The starting design is a nanobody (VHH) modeled against a bacterial YgiT-type zinc finger domain-containing protein.

Target sequence: MDCFHCKSKMVKGMAPFSADRNGYHISWESIPAWVCPQCGEVYFEEDEVNHIQKALEKIDLETVALTSGTASR

Starting nanobody: DVQLVESGGGLVQAGGSLRLSCAASGFLFEVYPMYWGRQAPGKGREWVSGISASKGRAAYASSVKGRFTISRDNAKNTLYLQMNNLKPEDTALYYCAKGSLKDPSEPAYWGQGTQVTVSS

In silico complex, binder last:
Amino acid sequence: MDCFHCKSKMVKGMAPFSADRNGYHISWESIPAWVCPQCGEVYFEEDEVNHIQKALEKIDLETVALTSGTASR
Amino acid sequence: DVQLVESGGGLVQAGGSLRLSCAASGFLFEVYPMYWGRQAPGKGREWVSGISASKGRAAYASSVKGRFTISRDNAKNTLYLQMNNLKPEDTALYYCAKGSLKDPSEPAYWGQGTQVTVSS
């Protein structure tokens, strides 16, 4: 896999992912990813992205229940 | 469901400016490279600009370099194209595109487009 910007050969390693969502902050410190050794660009693979996406969707729903949905019980 | 919705097109005089927006949903926007392409009447689709995921590094076609600026706001899941000093040859349907994680240098999904018309 080649870096989008600098065309260097990317190296499989570990990288953090974090997100600021509506109502919470979350981070994973170490997730498998392709990393450009020249410019530091990070690309996660589809499997990792799918897991992250599923987790965020679930936490979004629970966050609504915790923070705003309780007002309308 | 991946969805890309372009907006901000319109009719503008030569020398004018427009800012295009692309609202993204159904995927984790911040981890994908994103692109703008365009298609003029009777021509094939042309790559215009791209922006990398985490570092936000931009690339441009030579025909728009110095006049167009690509940017992204990962918190808003939105891609932008600032177009300055517009020319009649910039008239086209402008498309937002999502890159692939298998081949980040190649667009994998295209929006429906927003029309930009530049009058002389």
């Amino acid at each position: 896999m080649d870096c989008f910007h600098c065309k260097s050969k990317m190296v499989k390693g570990m990288a953090p992912f974090s997100a600021d969502r509506n109502g919470y902050h979350i981070s994973w410190e170490s997730i498998p990813a392709w990393v450009c050794p020249q410019c530091g660009e990070v690309y996660f693979e589809e499997d990792e992205v799918n897991h992250i996406q599923k987790a965020l969707e679930k936490i979004d729903l629970e966050t609504v229940a915790l923070t705003s949905g309780t007002a309308s019980r | 469901d991946v969805q890309l919705v372009e907006s901000g097109g319109g009719l503008v005089q030569a020398g004018g400016s427009l800012r295009l927006s692309c609202a993204a949903s159904g995927f984790l926007f911040e981890v994908y490279p994103m692109y703008w392409g365009r298609q003029a009447p009777g021509k094939g689709r042309e790559w215009v600009s791209g922006i990398s995921a985490s570092k936000g590094r931009a690339a441009y076609a030579s025909s728009v370099k110095g006049r167009f600026t690509i940017s992204r706001d990962n918190a808003k899941n939105t891609l932008y194209l600032q177009m300055n000093n517009l020319k009649p040859e910039d008239t086209a349907l402008y498309y937002c595109a999502k890159g692939s994680l298998k081949d980040p240098s190649e667009p994998a999904y295209w929006g429906q487009g927003t029309q930009v018309t530049v009058s002389s």

Numbering runs sequentially along each chain, without an antibody scheme. All structures and binding effects are computed estimates that have not been tested experimentally.

In the binder's CDR1, L28, E30 and V31 cover a hydrophobic patch formed by target F17, F44, V49 and I52. Binder Y32 hydrogen bonds to target E46, while P33 and Y35 rest on target Y43 and F4, respectively. CDR2 gathers hydrogen bonds around target E41. From CDR3, L101 lies against target E46 and V49, and P104 against target M1 and Y43. Each mutant is compared with the parent sequence, the best design up to that point.

## Mutant 1: positions 28 and 35

Substituting L to N at position 28 and Y to L at position 35 is predicted to be strongly unfavorable for binding. The mutant cannot be placed reliably on the target, so its contacts are unknown. Plausibly, polar asparagine is a poor replacement for leucine against target V49 and I52, and target F4 misses its aromatic partner.

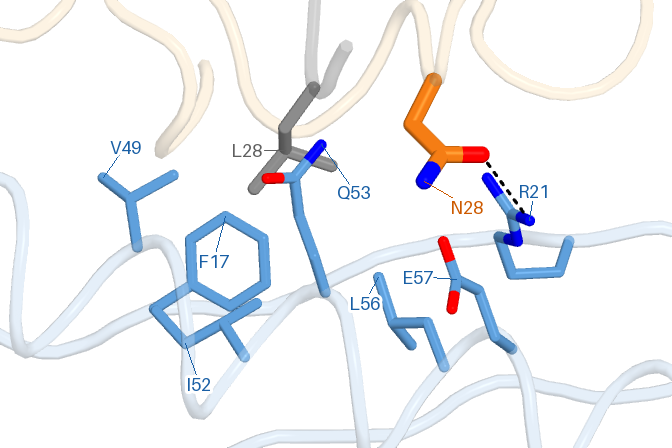
L to N at position 28 near target F17, V49 and I52, with the old side chain gray, the new one orange and target residues blue. Dashes in these pictures mark polar contacts in a single prediction; a bond that most other predictions lack is treated as absent in the text.

## Mutant 2: positions 26 and 30

G to S at position 26 with E to Q at position 30 produces tighter predicted binding than the parent sequence. Position 26 only grazes target Q53 in either form. Binder Q30 still lies against target F17 and adds a hydrogen bond to the S18 backbone. Its amide can donate a hydrogen bond where glutamate's carboxylate cannot, which may explain the gain. Both substitutions carry forward.

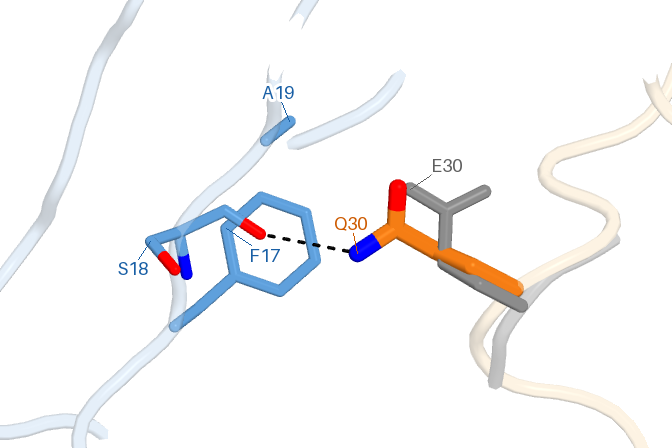
E to Q at position 30, with target F17, S18 and A19.

## Mutant 3: positions 31 and 57

Here V to F at position 31 with R to Y at position 57 lowers predicted binding. Binder F31 meets the same hydrophobic residues as valine, and Y57 keeps the bond to the target C39 backbone. Despite some new contacts nearby, binder Q30 loses its bond to target S18, and S54 its side-chain bond to target E41. The larger rings may shift how the loops sit.

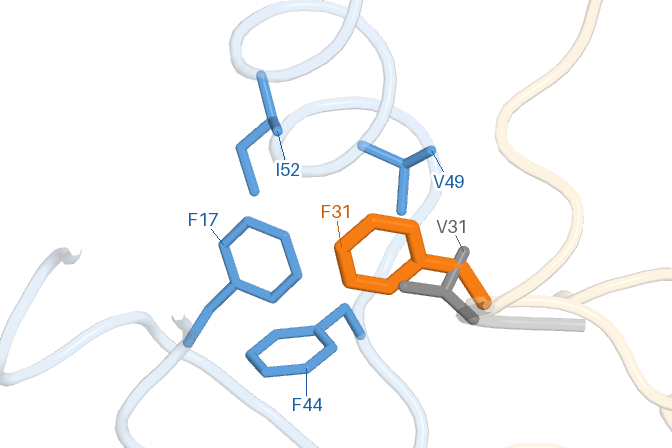
V to F at position 31, with target F17, F44 and V49.

## Mutant 4: positions 53 and 57

With A to P at position 53 and R to H at position 57 in place, the binder is predicted to outbind the parent sequence. Proline gives up a backbone hydrogen bond to target E41 but nestles against E41 and Y43, and may stiffen CDR2. Histidine stays on target H5 and trades a bond to the C39 backbone for packing there. Improved fit may outweigh the lost bonds. Both substitutions join the parent sequence.

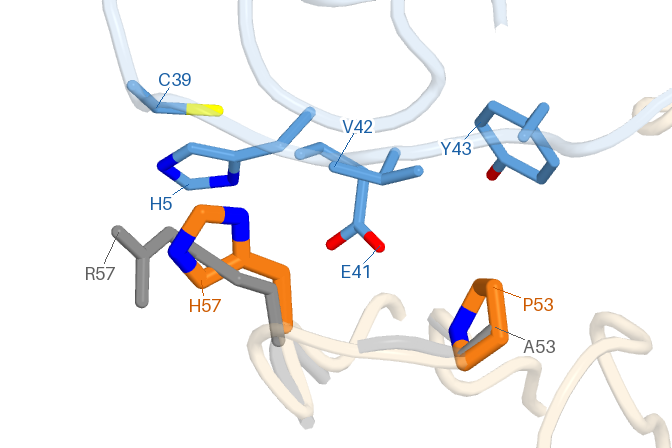
A to P at position 53 and R to H at position 57, with target H5, C39, E41 and Y43.

## Mutant 5: positions 26 and 33

The predicted affinity conferred by S to G at position 26 and P to T at position 33 exceeds that of the parent sequence. The restored glycine remains peripheral. Where proline simply rests on target Y43, threonine hydrogen bonds to it and also contacts target F4. Having both a hydroxyl and a methyl group probably suits this partly polar, aromatic site. Both substitutions are kept.

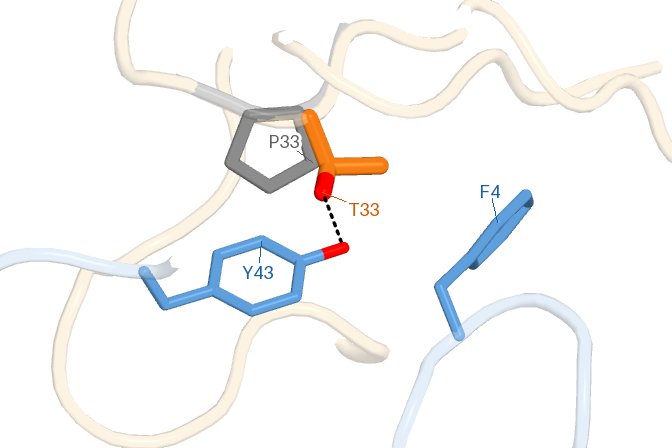
P to T at position 33, with target F4 and Y43.

## Mutant 6: positions 50 and 55

G to F at position 50 with K to N at position 55 is strongly unfavorable for modeled binding. Binder F50 reaches target F4, but A59 loses contact with that ring and T33 loses its bond to target Y43, suggesting crowding. Binder N55 bonds to the target C39 backbone while giving up contact with G40 and a backbone bond to E41.

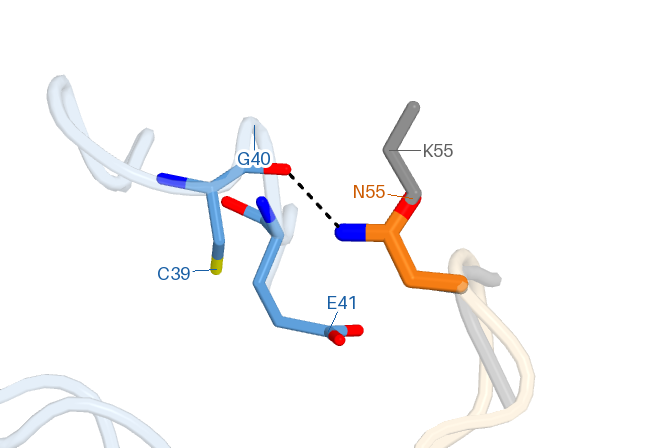
K to N at position 55, with target C39, G40 and E41.

## Mutant 7: positions 30 and 55

Compared with the parent sequence, Q to E at position 30 with K to R at position 55 produces looser predicted binding. Glutamate forfeits the bond to the target S18 backbone, consistent with a need for a donor there. Arginine keeps lysine's contacts and adds a bond to the target C39 backbone, although binder H57 no longer touches C39. The new bond apparently fails to offset the losses.

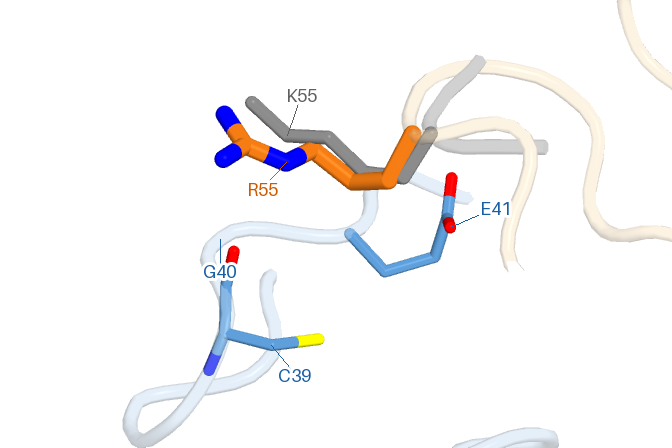
K to R at position 55, with target C39, G40 and E41.

## Mutant 8: positions 26 and 52

Here G to S at position 26 with S to Y at position 52 lowers computed binding. Position 26 again only brushes target Q53. Tyrosine exchanges serine's bond to target E41 for one to the F4 backbone and spreads across F4, H5 and E41. Its bulk seems to displace neighbors: binder T33 and Y35 leave target F4, and T33 no longer bonds to target Y43.

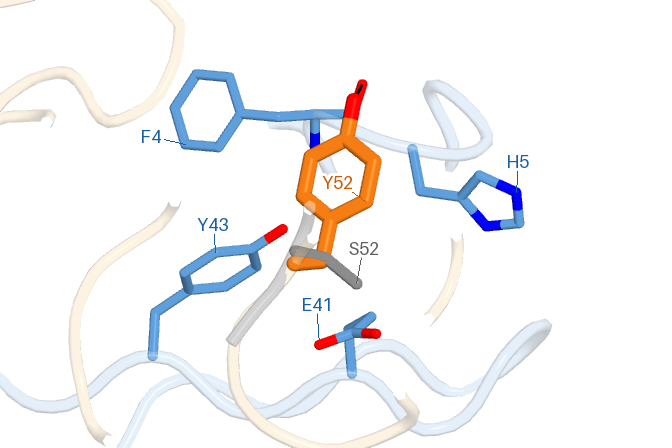
S to Y at position 52, with target F4, H5, E41 and Y43.

## Mutant 9: positions 30 and 56

With Q to L at position 30 and G to R at position 56, the binder is expected to underperform the parent sequence. Leucine covers target F17, but its side chain cannot bond to S18. Arginine makes only glancing contacts, while binder P53 slips off target E41 and K55 loses its G40 contact and E41 bond. Glycine may allow a CDR2 turn that arginine strains.

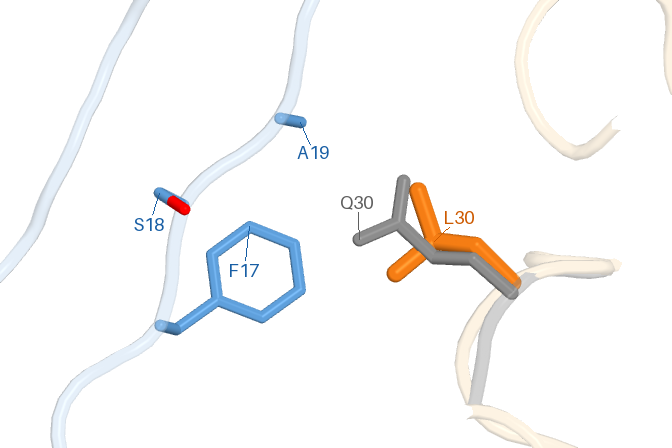
Q to L at position 30, with target F17, S18 and A19.

## Mutant 10: positions 30 and 50

The modeled affinity conferred by Q to H at position 30 and G to P at position 50 trails that of the parent sequence. Histidine preserves glutamine's contacts, so proline is the likelier cause. It presses on target F4, while binder T33 loses both F4 and its bond to target Y43. Binder L28 also shifts from target V49 toward Q53.

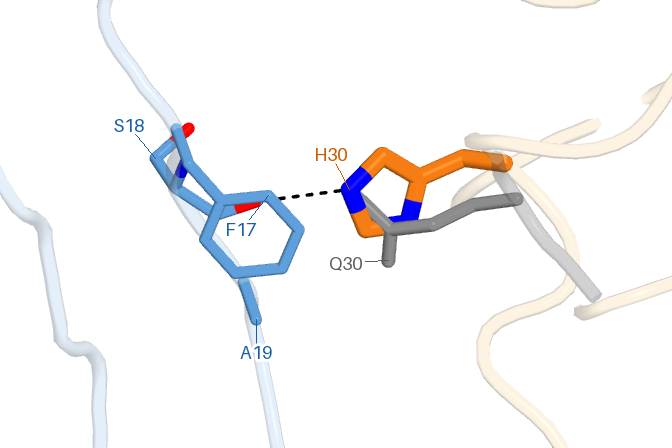
Q to H at position 30, with target F17, S18 and A19.

## Mutant 11: positions 30 and 50

Q to Y at position 30 with G to S at position 50 is predicted to be highly unfavorable for binding. Tyrosine covers target F17 and A19 and bonds to the backbone of D20 instead of S18. Serine touches target F4, which loses binder A59 and gains S105. Binder T33 and S54 each lose a bond, to target Y43 and E41 respectively, suggesting a disturbance across both loops.

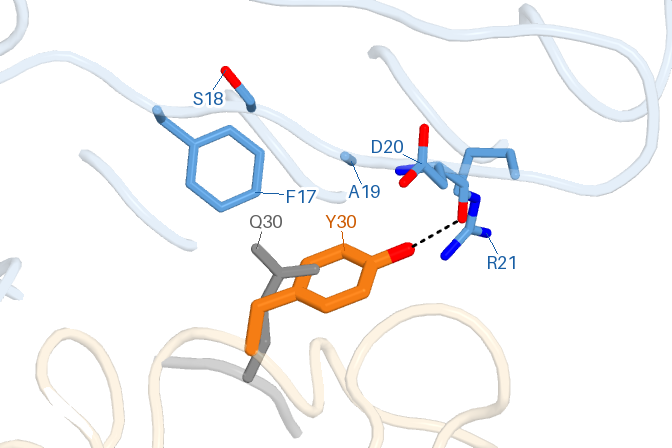
Q to Y at position 30, with target F17, S18, A19 and D20.

## Mutant 12: positions 28 and 53

L to H at position 28 with P to G at position 53 produces much looser predicted binding than the parent sequence. No dependable bound arrangement emerges, so only the old contacts offer clues. Histidine brings polarity to a position facing target F17, V49 and I52, and glycine removes the ring that sits against target E41 and Y43. Either could be responsible.

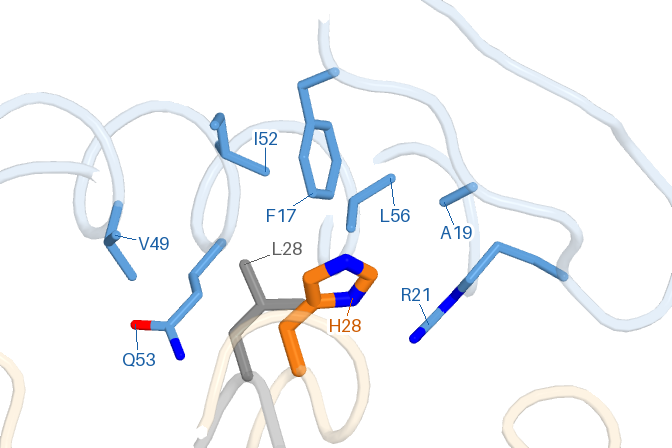
L to H at position 28, with target F17, V49 and I52.

## Mutant 13: positions 52 and 101

Here S to Q at position 52 with L to H at position 101 sharply lowers predicted binding. Glutamine reaches target F4 and bonds to Y43, but target E41 loses side-chain bonds from binder positions 52 and 54. Histidine keeps leucine's contacts with target E46 and V49, though its polar ring may suit V49 less well.

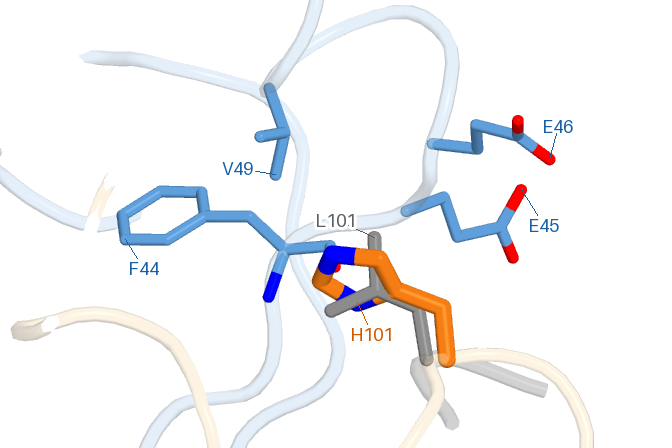
L to H at position 101, with target E46 and V49.

## Mutant 14: positions 50 and 54

With G to E at position 50 and S to R at position 54, the binder roughly matches the parent sequence in predicted binding. Glutamate finds no lasting partner, binder T33 and Y35 leave target F4, and the T33 bond to target Y43 disappears. Arginine loses serine's side-chain bond to target E41 but keeps the backbone one, contacts V42 and bonds to the P16 backbone, which may compensate. Neither substitution is kept.

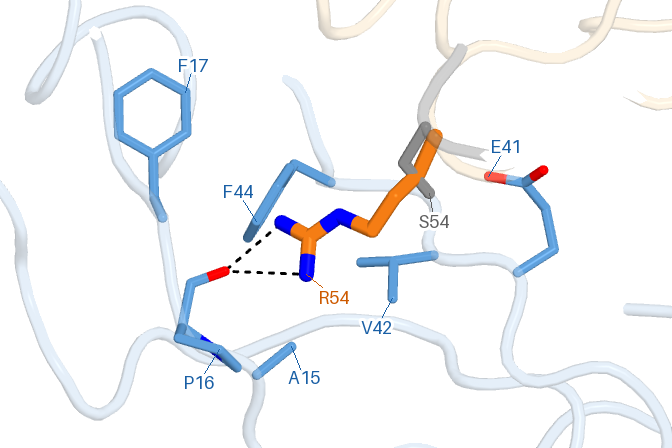
S to R at position 54, with target P16, E41 and V42.

## Mutant 15: positions 50 and 104

The predicted affinity with G to P at position 50 and P to M at position 104 trails that of the parent sequence. Binder P50 again meets target F4 as T33 loses its contacts, and this time Y35 leaves F4 too. Flexible methionine makes no stable contact, whereas P104 sits against target M1 and Y43. Both changes plausibly erode packing around these aromatic residues.

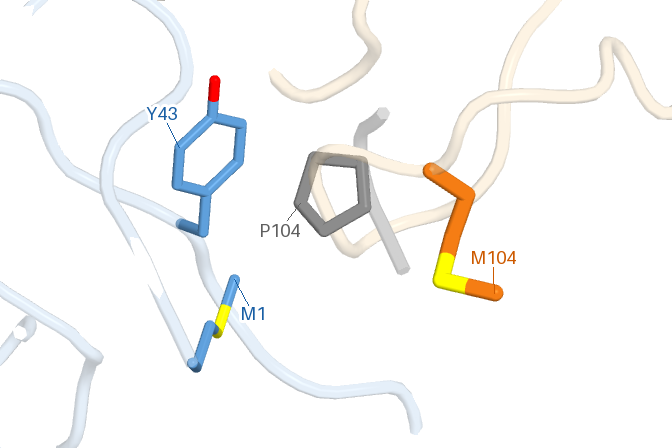
P to M at position 104, with target M1 and Y43.

## Mutant 16: positions 30 and 35

Q to Y at position 30 with Y to V at position 35 is strongly unfavorable for computed binding. Binder Y30 covers target F17 and A19 and bonds to R21 in place of S18. Valine appears too short to reach target F4, and a new contact with that ring from binder S105 does not seem to make up for it.

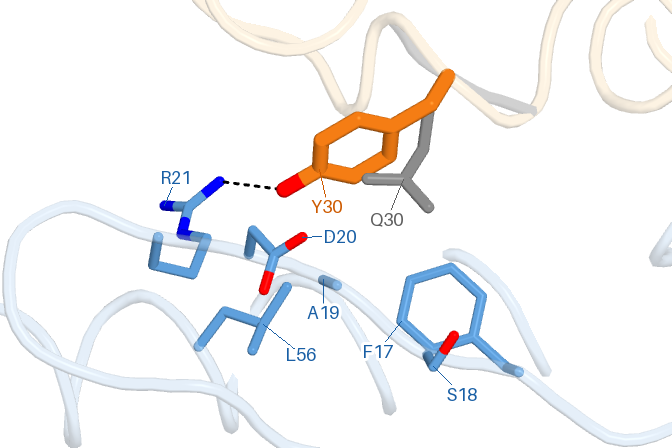
Q to Y at position 30, with target F17, A19 and R21.

## The resulting design

The best design is mutant 5, predicted to bind far better than the start, with a confidently modeled interface. It carries E to Q at position 30, P to T at position 33, A to P at position 53 and R to H at position 57.

Final nanobody: DVQLVESGGGLVQAGGSLRLSCAASGFLFQVYTMYWGRQAPGKGREWVSGISPSKGHAAYASSVKGRFTISRDNAKNTLYLQMNNLKPEDTALYYCAKGSLKDPSEPAYWGQGTQVTVSS

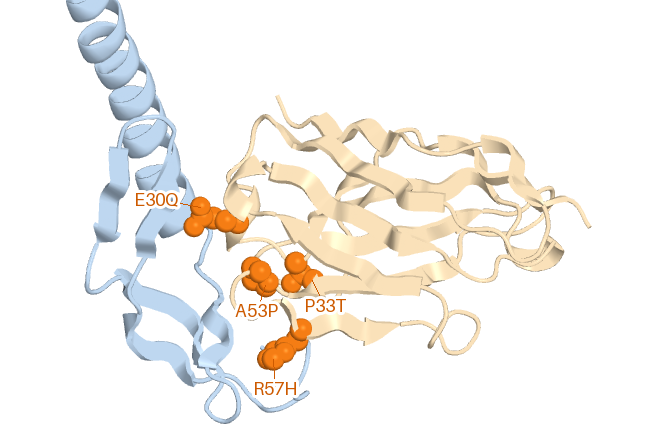
The whole final complex, with the target pale blue, the binder pale orange and side chains that differ from the start as orange spheres.

Because substitutions come in pairs, the preferences of single positions are inferences. On the target's hydrophobic patch, the predictions favor aliphatic binder residues: L28, V31 and L101. At its edge, they favor a side chain such as Q30 that covers target F17 and donates a hydrogen bond to the S18 backbone. Around target F4 and Y43, they favor a small hydroxyl-bearing residue at binder position 33, an aromatic at 35 and proline at 104. Target E41 is best served by the small donors S52 and S54 and the K55 backbone, with P53 alongside and H57 against target H5 and C39.

The predictions argue against polar residues at binder positions 28 and 101, extra bulk at 31, 52 and 56, tyrosine at 30 and smaller aliphatic residues at 35. They also favor leaving glycine at 50: every replacement tried coincides with loss of the bond between binder T33 and target Y43, and none of those mutants improves predicted binding.